# Designing a nanobody against EspC, change by change

Our target is the excreted virulence factor EspC (type VII ESX diderm) from Micromonosporaceae.

Target sequence: MAEGFRVNPEALRAGGVTLASVGVRLGEGLEQFDAAIASFGQPWGGDYIGMLIGEAYQAAVDYAMGNFFAAADEIISAGDDVVGMADSYVSTDESANTTFTGLM

Starting nanobody, numbered sequentially along the chain: DVQLVESGGGLVQPGGSLRLSCAASGDISNPYGTGWYRQAPGKQRELVATIKEDDKTTYADSVKGRFTISRDNAKNTVYLQMNSLRPEDTAVYYCNAIVELGPGMYWRYWGQGTLVTVSS

In silico complex, binder last:
Amino acid sequence: MAEGFRVNPEALRAGGVTLASVGVRLGEGLEQFDAAIASFGQPWGGDYIGMLIGEAYQAAVDYAMGNFFAAADEIISAGDDVVGMADSYVSTDESANTTFTGLM
Amino acid sequence: DVQLVESGGGLVQPGGSLRLSCAASGDISNPYGTGWYRQAPGKQRELVATIKEDDKTTYADSVKGRFTISRDNAKNTVYLQMNSLRPEDTAVYYCNAIVELGPGMYWRYWGQGTLVTVSS
Repeated sequence: MAEGFRVNPEALRAGGVTLASVGVRLGEGLEQFDAAIASFGQPWGGDYIGMLIGEAYQAAVDYAMGNFFAAADEIISAGDDVVGMADSYVSTDESANTTFTGLM
Repeated sequence: DVQLVESGGGLVQPGGSLRLSCAASGDISNPYGTGWYRQAPGKQRELVATIKEDDKTTYADSVKGRFTISRDNAKNTVYLQMNSLRPEDTAVYYCNAIVELGPGMYWRYWGQGTLVTVSS
């Protein structure tokens, strides 16, 4: 017969913490990458053509980095949500038991 | 079309405090996240603190316990309270905001920066 639903709250919580930590490390790597590309200055020069290239480049960077940081934050949030689900299993189990006992 | 304006920088003695403000204008009712960065002369820009739409915060190790980031959504303003300032905190401080312009379309906006000088 098929195994019923089982939750190991401790393992679920550990998975959530790990996922969130991966997202944090990704965000830290993105910060390092962002600082590194910012350190290149303006290799396209300061004349009118160079200024136009620089503006287009900066727009592309701000679009890309915005999406990359958002992705890292989504991973962190997913990890935090898993932790919250794990904690909810423990809290719901304790709350239901306490409430039942108190009503009796 | 979002504009960010930093304010609150200045000269302060070591051990002193400053509060920086990052005021947003335009259509930025729900920024995905806002951060403070700083860049000292001759150094790479570094992250100082972030605050997300759910009020979760992060801090660089060098400022933990001394700096506090906060938000006032009614004013579309993010603050950086800087306490116990040290000479190594001297830098131009920039804020940014990441705004979702459409599903899966995020854009990063920067302010112009505000100078903080910590010196005797």

Every structure and outcome we discuss is a computed prediction, not a measurement.

## Gly33 to Pro, Asp54 to Ser, Trp107 to Ile

Together, these binder changes are predicted to be beneficial, and the candidate becomes our working design. In CDR3, Trp107 lies against the target's Ala59, Asp62 and Tyr63, whereas the smaller Ile keeps only Asp62. Pro33 in CDR1 just grazes target Asp73, and position 54 in CDR2 has no lasting partner before or after. The contacts don't explain the gain; a stiffer CDR1 or less negative charge near an acidic surface might.

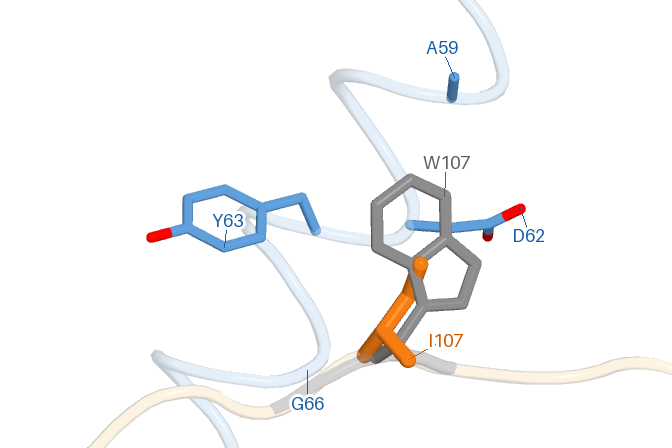
Trp107 to Ile beside target Ala59, Asp62 and Tyr63, with the old side chain gray, the new orange and target residues blue. The close-ups each come from a single predicted structure, whose polar contacts are dashed; some don't hold up in repeat predictions, and the text doesn't count them.

## Gly104 to Trp, Tyr106 to Thr, Arg108 to Phe

Here we get a large predicted loss. Consider what CDR3 gives up: Tyr106 rests on the target's Gly66, Asn67 and Ala70, and Arg108 forms salt bridges with target Asp34 and Asp62. Thr is much shorter than Tyr, and Phe has no charge. Either could matter, but the candidate has no reliable placement, so we can't inspect its contacts.

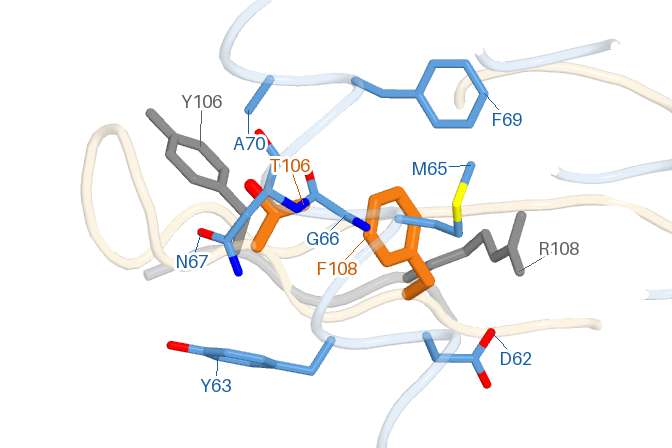
Arg108 to Phe and Tyr106 to Thr, overlaid on the earlier pose near target Asp62, Gly66 and Asn67.

## Tyr106 to Glu, Ile107 to Phe

The modelled interface deteriorates sharply, leaving no convincing binding arrangement. Glu would put a negative charge where the tyrosine ring covers the target helix. Since position 107 accommodates a larger aromatic in the starting design, Glu106 is the likelier cause.

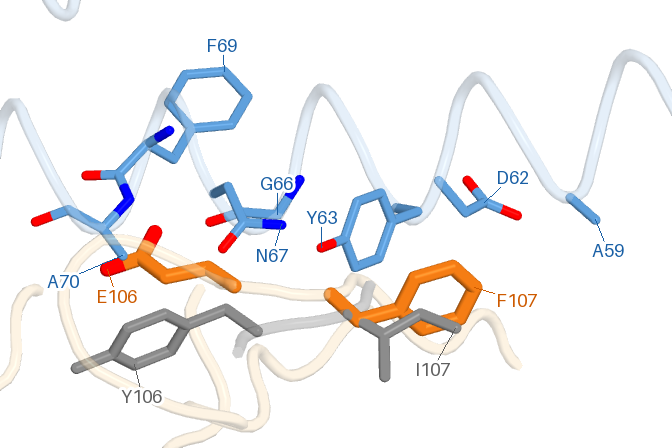
Tyr106 to Glu and Ile107 to Phe, overlaid on the earlier pose near target Asp62, Tyr63 and Asn67.

## Tyr106 to His, Arg108 to His

This pair is predicted to be strongly deleterious, and the binder's position becomes uncertain. His offers a smaller ring at 106, and at 108 it is short and mostly uncharged, probably a poor way to reach the target's Asp34 and Asp62.

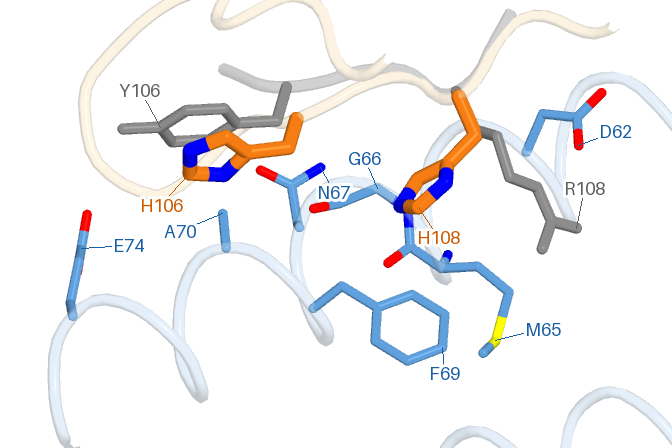
Arg108 to His and Tyr106 to His, overlaid on the earlier pose near target Asp62, Asn67 and Ala70.

## Lys56 to Phe, Ile107 to Trp

The result is a predicted loss, so the working design stands. Trp107 recovers its contacts with target Ala59 and Tyr63. In CDR2, Phe56 keeps target Ile76 and adds Val24, but gives up the lysine's salt bridge to Asp80. The added hydrophobic contact may not make up for that charge pair, though either change could be responsible.

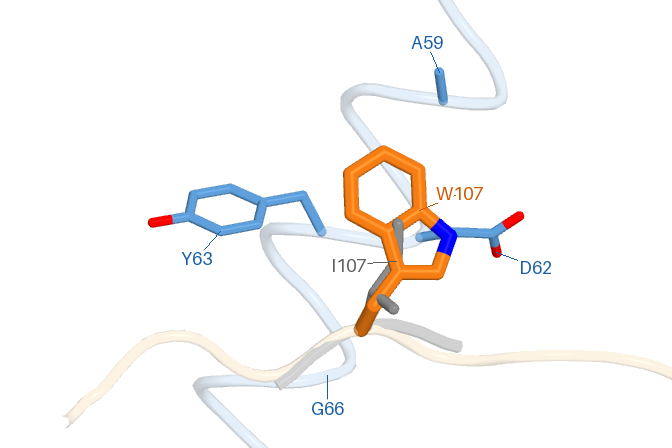
Ile107 to Trp beside target Ala59, Asp62 and Tyr63.

## Gly104 to Ala, Ile107 to Arg

The modelled interface improves, and we carry both changes forward. Ala104, like the glycine, only brushes target Asn67. Arg107 keeps the contact with target Asp62 and extends to Tyr63. A long, positive side chain plausibly suits this acidic and aromatic patch, although no salt bridge appears.

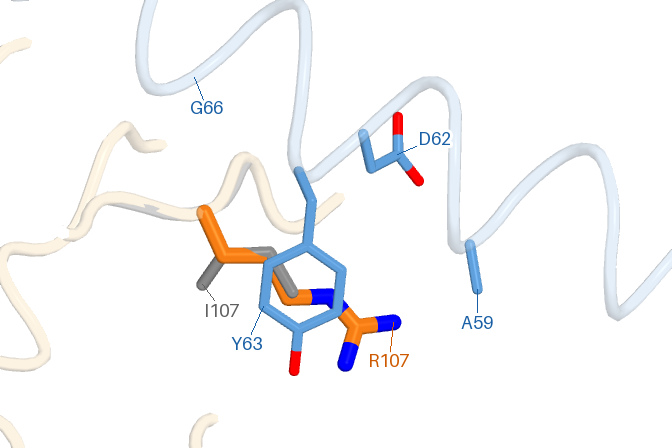
Ile107 to Arg beside target Asp62 and Tyr63.

## Lys52 to Ser, Glu53 to Ser

These CDR2 changes bring a predicted gain and join the working design. Position 52 trades a salt bridge with target Asp73 for contact with Ile76. Where Glu53 has no stable partner, Ser53 hydrogen-bonds to target Asp73 and Ser77, with its backbone also bonding to Asp73.

Notice the neighbours, too: the binder's Ser54 now hydrogen-bonds to target Asp80, and its Pro33 settles against target Asp73. Smaller side chains, and the removal of an acid, seem to let the loop sit closer to the helix.

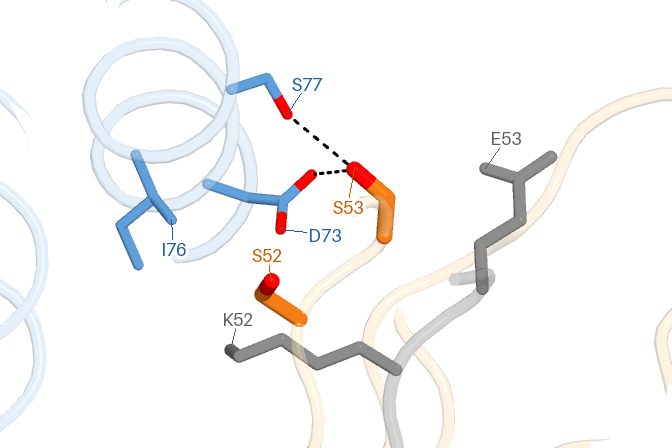
Lys52 to Ser and Glu53 to Ser beside target Asp73, Ile76 and Ser77.

## Ser53 to Arg, Ser54 to Thr, Arg108 to Leu

This candidate shows a large predicted loss. Arg53 gains a salt bridge to target Asp73 but drops the hydrogen bond to Ser77, while Thr54 still bonds to target Asp80. Leu108 retains the backbone hydrogen bond to target Asp62 but cannot pair with the charges of Asp34 and Asp62. The binder also shifts, and its Lys56 loses the bridge to target Asp80, so the damage appears widespread.

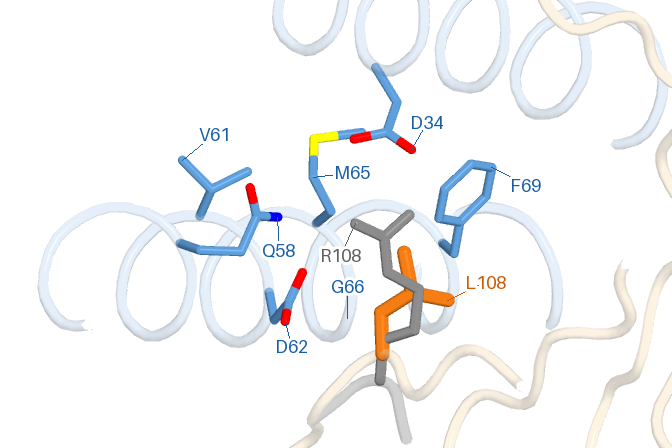
Arg108 to Leu beside target Asp34, Asp62 and Met65.

## Pro33 to Ile, Arg107 to Ile

The combination is predicted to be deleterious. Ile33 meets target Asp73 just as proline does, but Ile107 only skims Asp62 and Tyr63, the target residues that arginine rests against. The binder's Ile98 also loses target Ala70. Reduced reach and charge at 107 are a reasonable explanation, though we can't separate the two changes.

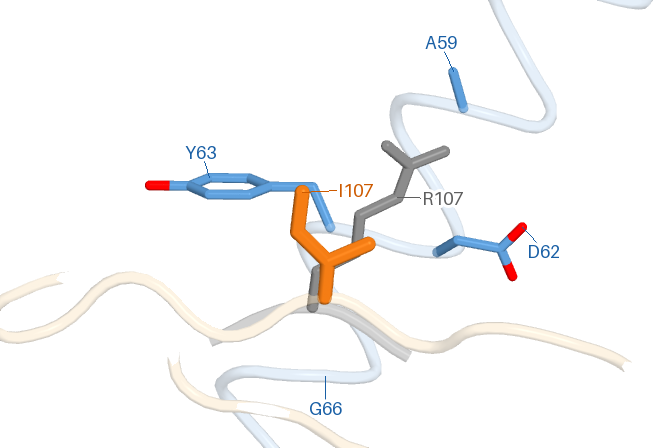
Arg107 to Ile beside target Asp62, Tyr63 and Gly66.

## Ser52 to Met, Ser54 to Asn, Tyr106 to Phe

The modelled interface deteriorates badly, with no trustworthy pose to examine. In the working design, Tyr106 now also hydrogen-bonds to target Glu74, and Phe lacks the hydroxyl for that. Met52 and Asn54 might additionally crowd CDR2 where it approaches the target's Ile76, Ser77 and Asp80.

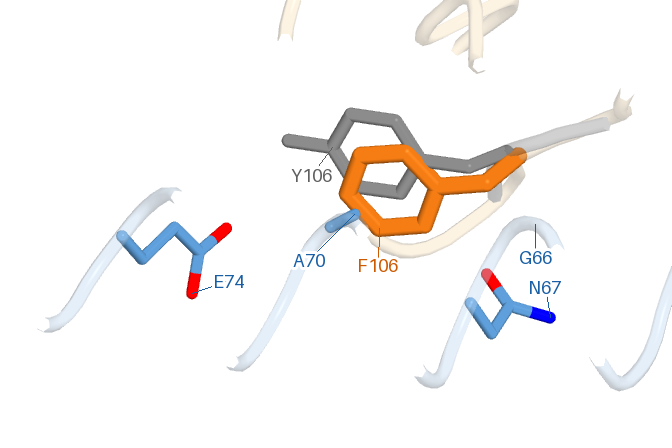
Tyr106 to Phe, overlaid on the earlier pose near target Asn67, Ala70 and Glu74.

## Ser53 to Glu, Thr58 to Ala

We see a steep predicted loss, and the candidate can't be placed with confidence. Thr58 has only a glancing contact with target Val24, whereas Ser53 bonds to target Asp73 and Ser77. Glu would remove that hydroxyl and put one acid beside another. Earlier designs do dock with Glu53, however, so its cost may depend on having lost Lys52, or Ala58 may contribute.

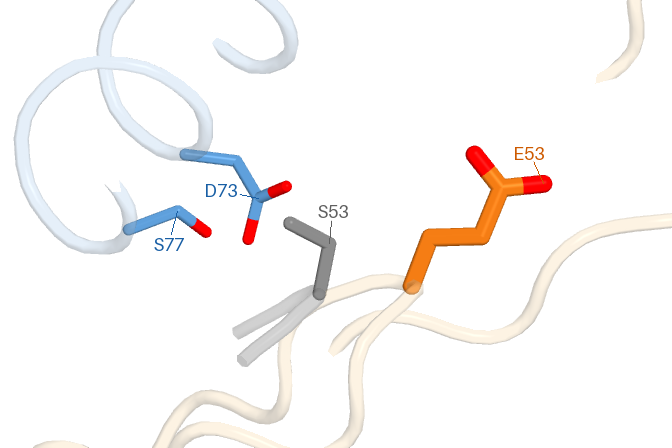
Ser53 to Glu beside target Asp73 and Ser77.

## Ser54 to Asn, Ile98 to Leu, Leu101 to Tyr

These changes are predicted to be highly deleterious. Asn54 loses the serine's hydrogen bond to target Asp80. In CDR3, Tyr101 gives up the leucine's contact with target Tyr63, while Leu98 keeps target Gly66 and Phe69 but swaps Ala70 for Asp62 and Met65. The binder moves, and its framework Tyr37 lets go of target Glu31. New contacts at one position can accompany a poorer fit overall.

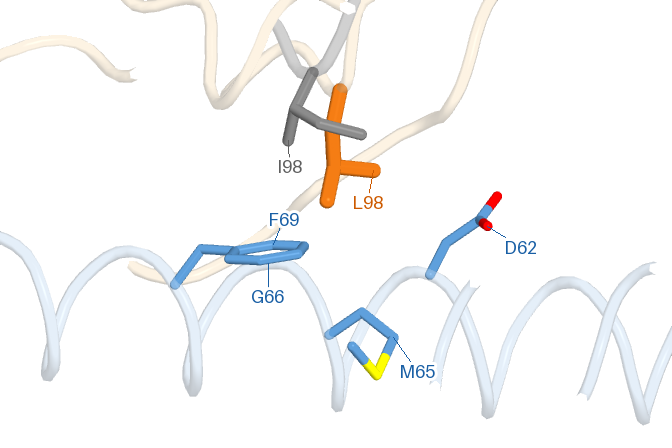
Ile98 to Leu near target Met65, Gly66 and Phe69, with the old binder overlaid on the new pose.

## Pro33 to Val, Arg107 to Thr

A large predicted loss follows. Val33 preserves contact with target Asp73, but the short Thr107 scarcely reaches target Asp62 and Tyr63. Elsewhere, the binder's Ser52, Ser54 and Ile98 lose packing against target Ile76, Asp80 and Ala70, respectively. This resembles the double isoleucine candidate, suggesting that Pro33, Arg107 or both help seat the loops.

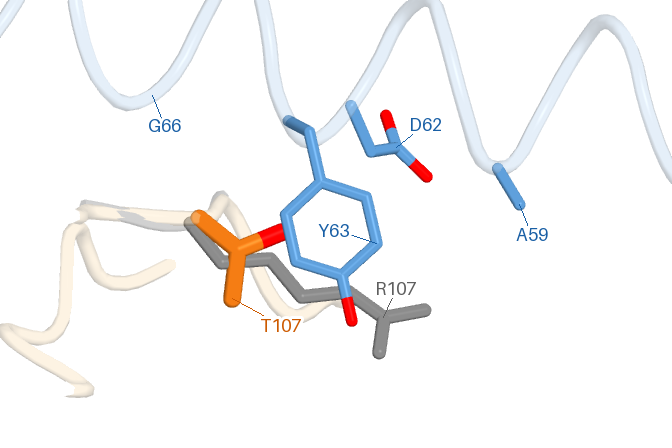
Arg107 to Thr beside target Asp62, Tyr63 and Gly66.

## Ser53 to Arg, Lys56 to Tyr, Arg108 to Leu

With this set, the modelled interface deteriorates greatly. Arg53 forms salt bridges with target Asp73 and Glu74, and Tyr56 spreads over target Ala20, Val24, Ile76 and Asp80. But the bridges from Lys56 and Arg108 disappear, along with CDR2's hydrogen bonds to target Ser77 and Asp80. Apparently, positive charge at 53 cannot replace what is lost.

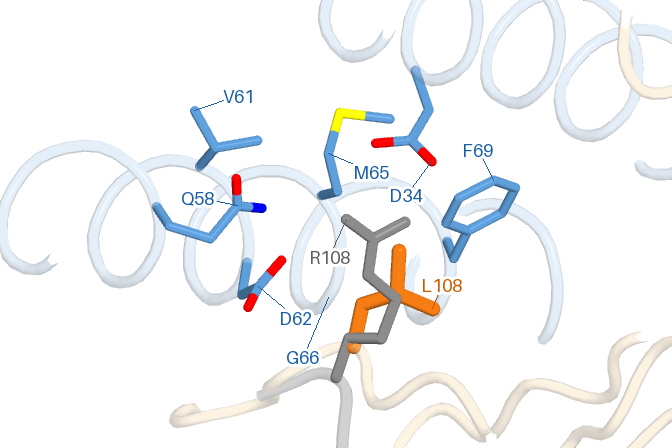
Arg108 to Leu beside target Asp34, Asp62 and Phe69.

## Pro33 to Ile, Lys56 to Thr, Arg108 to Thr

This candidate is predicted to be severely deleterious and yields no dependable pose. Short, neutral threonines cannot reproduce the salt bridges to the target's Asp80, Asp34 and Asp62, so CDR2 and CDR3 probably lose anchors at the same time.

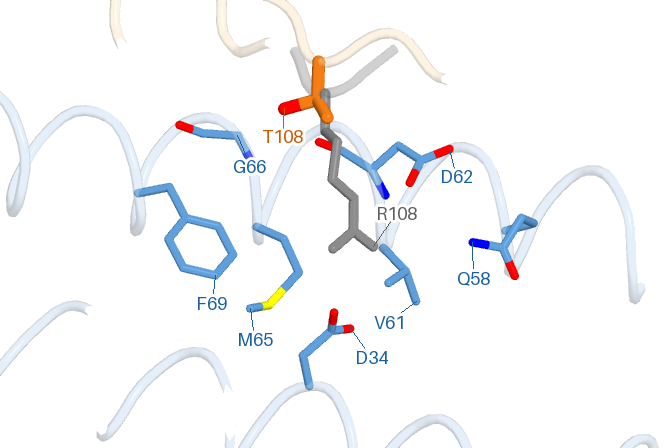
Arg108 to Thr, overlaid on the earlier pose near target Asp34, Asp62 and Met65.

## Lys56 to Glu, Leu101 to Tyr, Tyr106 to Phe

The predicted loss is again large, and the docking is too uncertain to read. From the old contacts, we can infer that Glu56 would repel target Asp80, Tyr101 might fit poorly against target Tyr63, and Phe106 would forfeit the hydrogen bond to target Glu74.

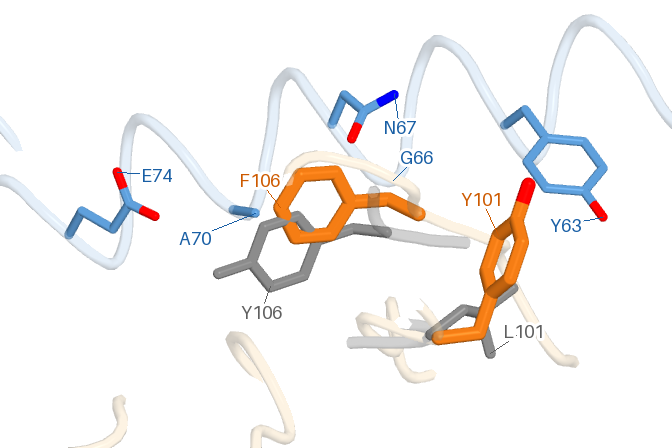
Tyr106 to Phe and Leu101 to Tyr, overlaid on the earlier pose near target Tyr63, Asn67 and Glu74.

## What this target wants from a binder

Our best design carries Gly33 to Pro, Lys52 to Ser, Glu53 to Ser, Asp54 to Ser, Gly104 to Ala and Trp107 to Arg. It shows a large predicted gain over the start, with moderate confidence in the modelled interface.

Final sequence: DVQLVESGGGLVQPGGSLRLSCAASGDISNPYPTGWYRQAPGKQRELVATISSSDKTTYADSVKGRFTISRDNAKNTVYLQMNSLRPEDTAVYYCNAIVELGPAMYRRYWGQGTLVTVSS

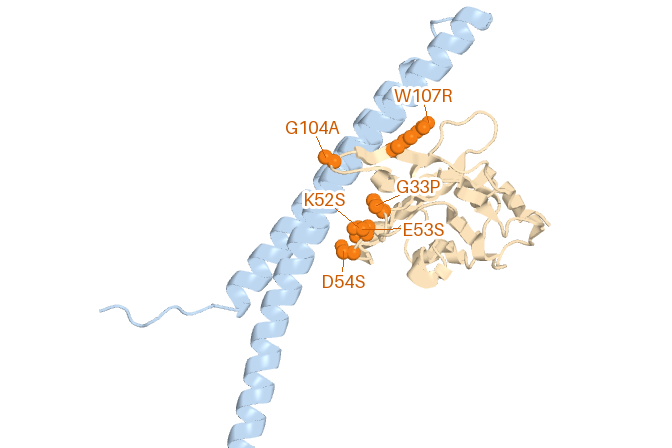
The final complex, target pale blue and binder pale orange, with side chains that differ from the start as orange spheres.

On this acidic, helical surface, the predictions favor well-placed positive charges: Arg108 for target Asp34 and Asp62, Lys56 for target Asp80, and Arg107 alongside target Asp62 and Tyr63. They favor small serines at binder positions 52 to 54, against the target helix from Asp73 to Asp80, with Pro33 nearby.

Between those anchors, they favor Ile98 and Tyr106 around target Gly66 and Ala70, with the tyrosine bonding to target Glu74. Leu101 covers target Tyr63, and framework Tyr37 and Leu47 meet target Glu31.

The predictions disfavor acids at binder positions 53, 56 and 106, bulkier replacements for the serines, and giving up Tyr106 or the salt bridges at 56 and 108. Because every candidate combines changes, these preferences for individual positions remain inferences.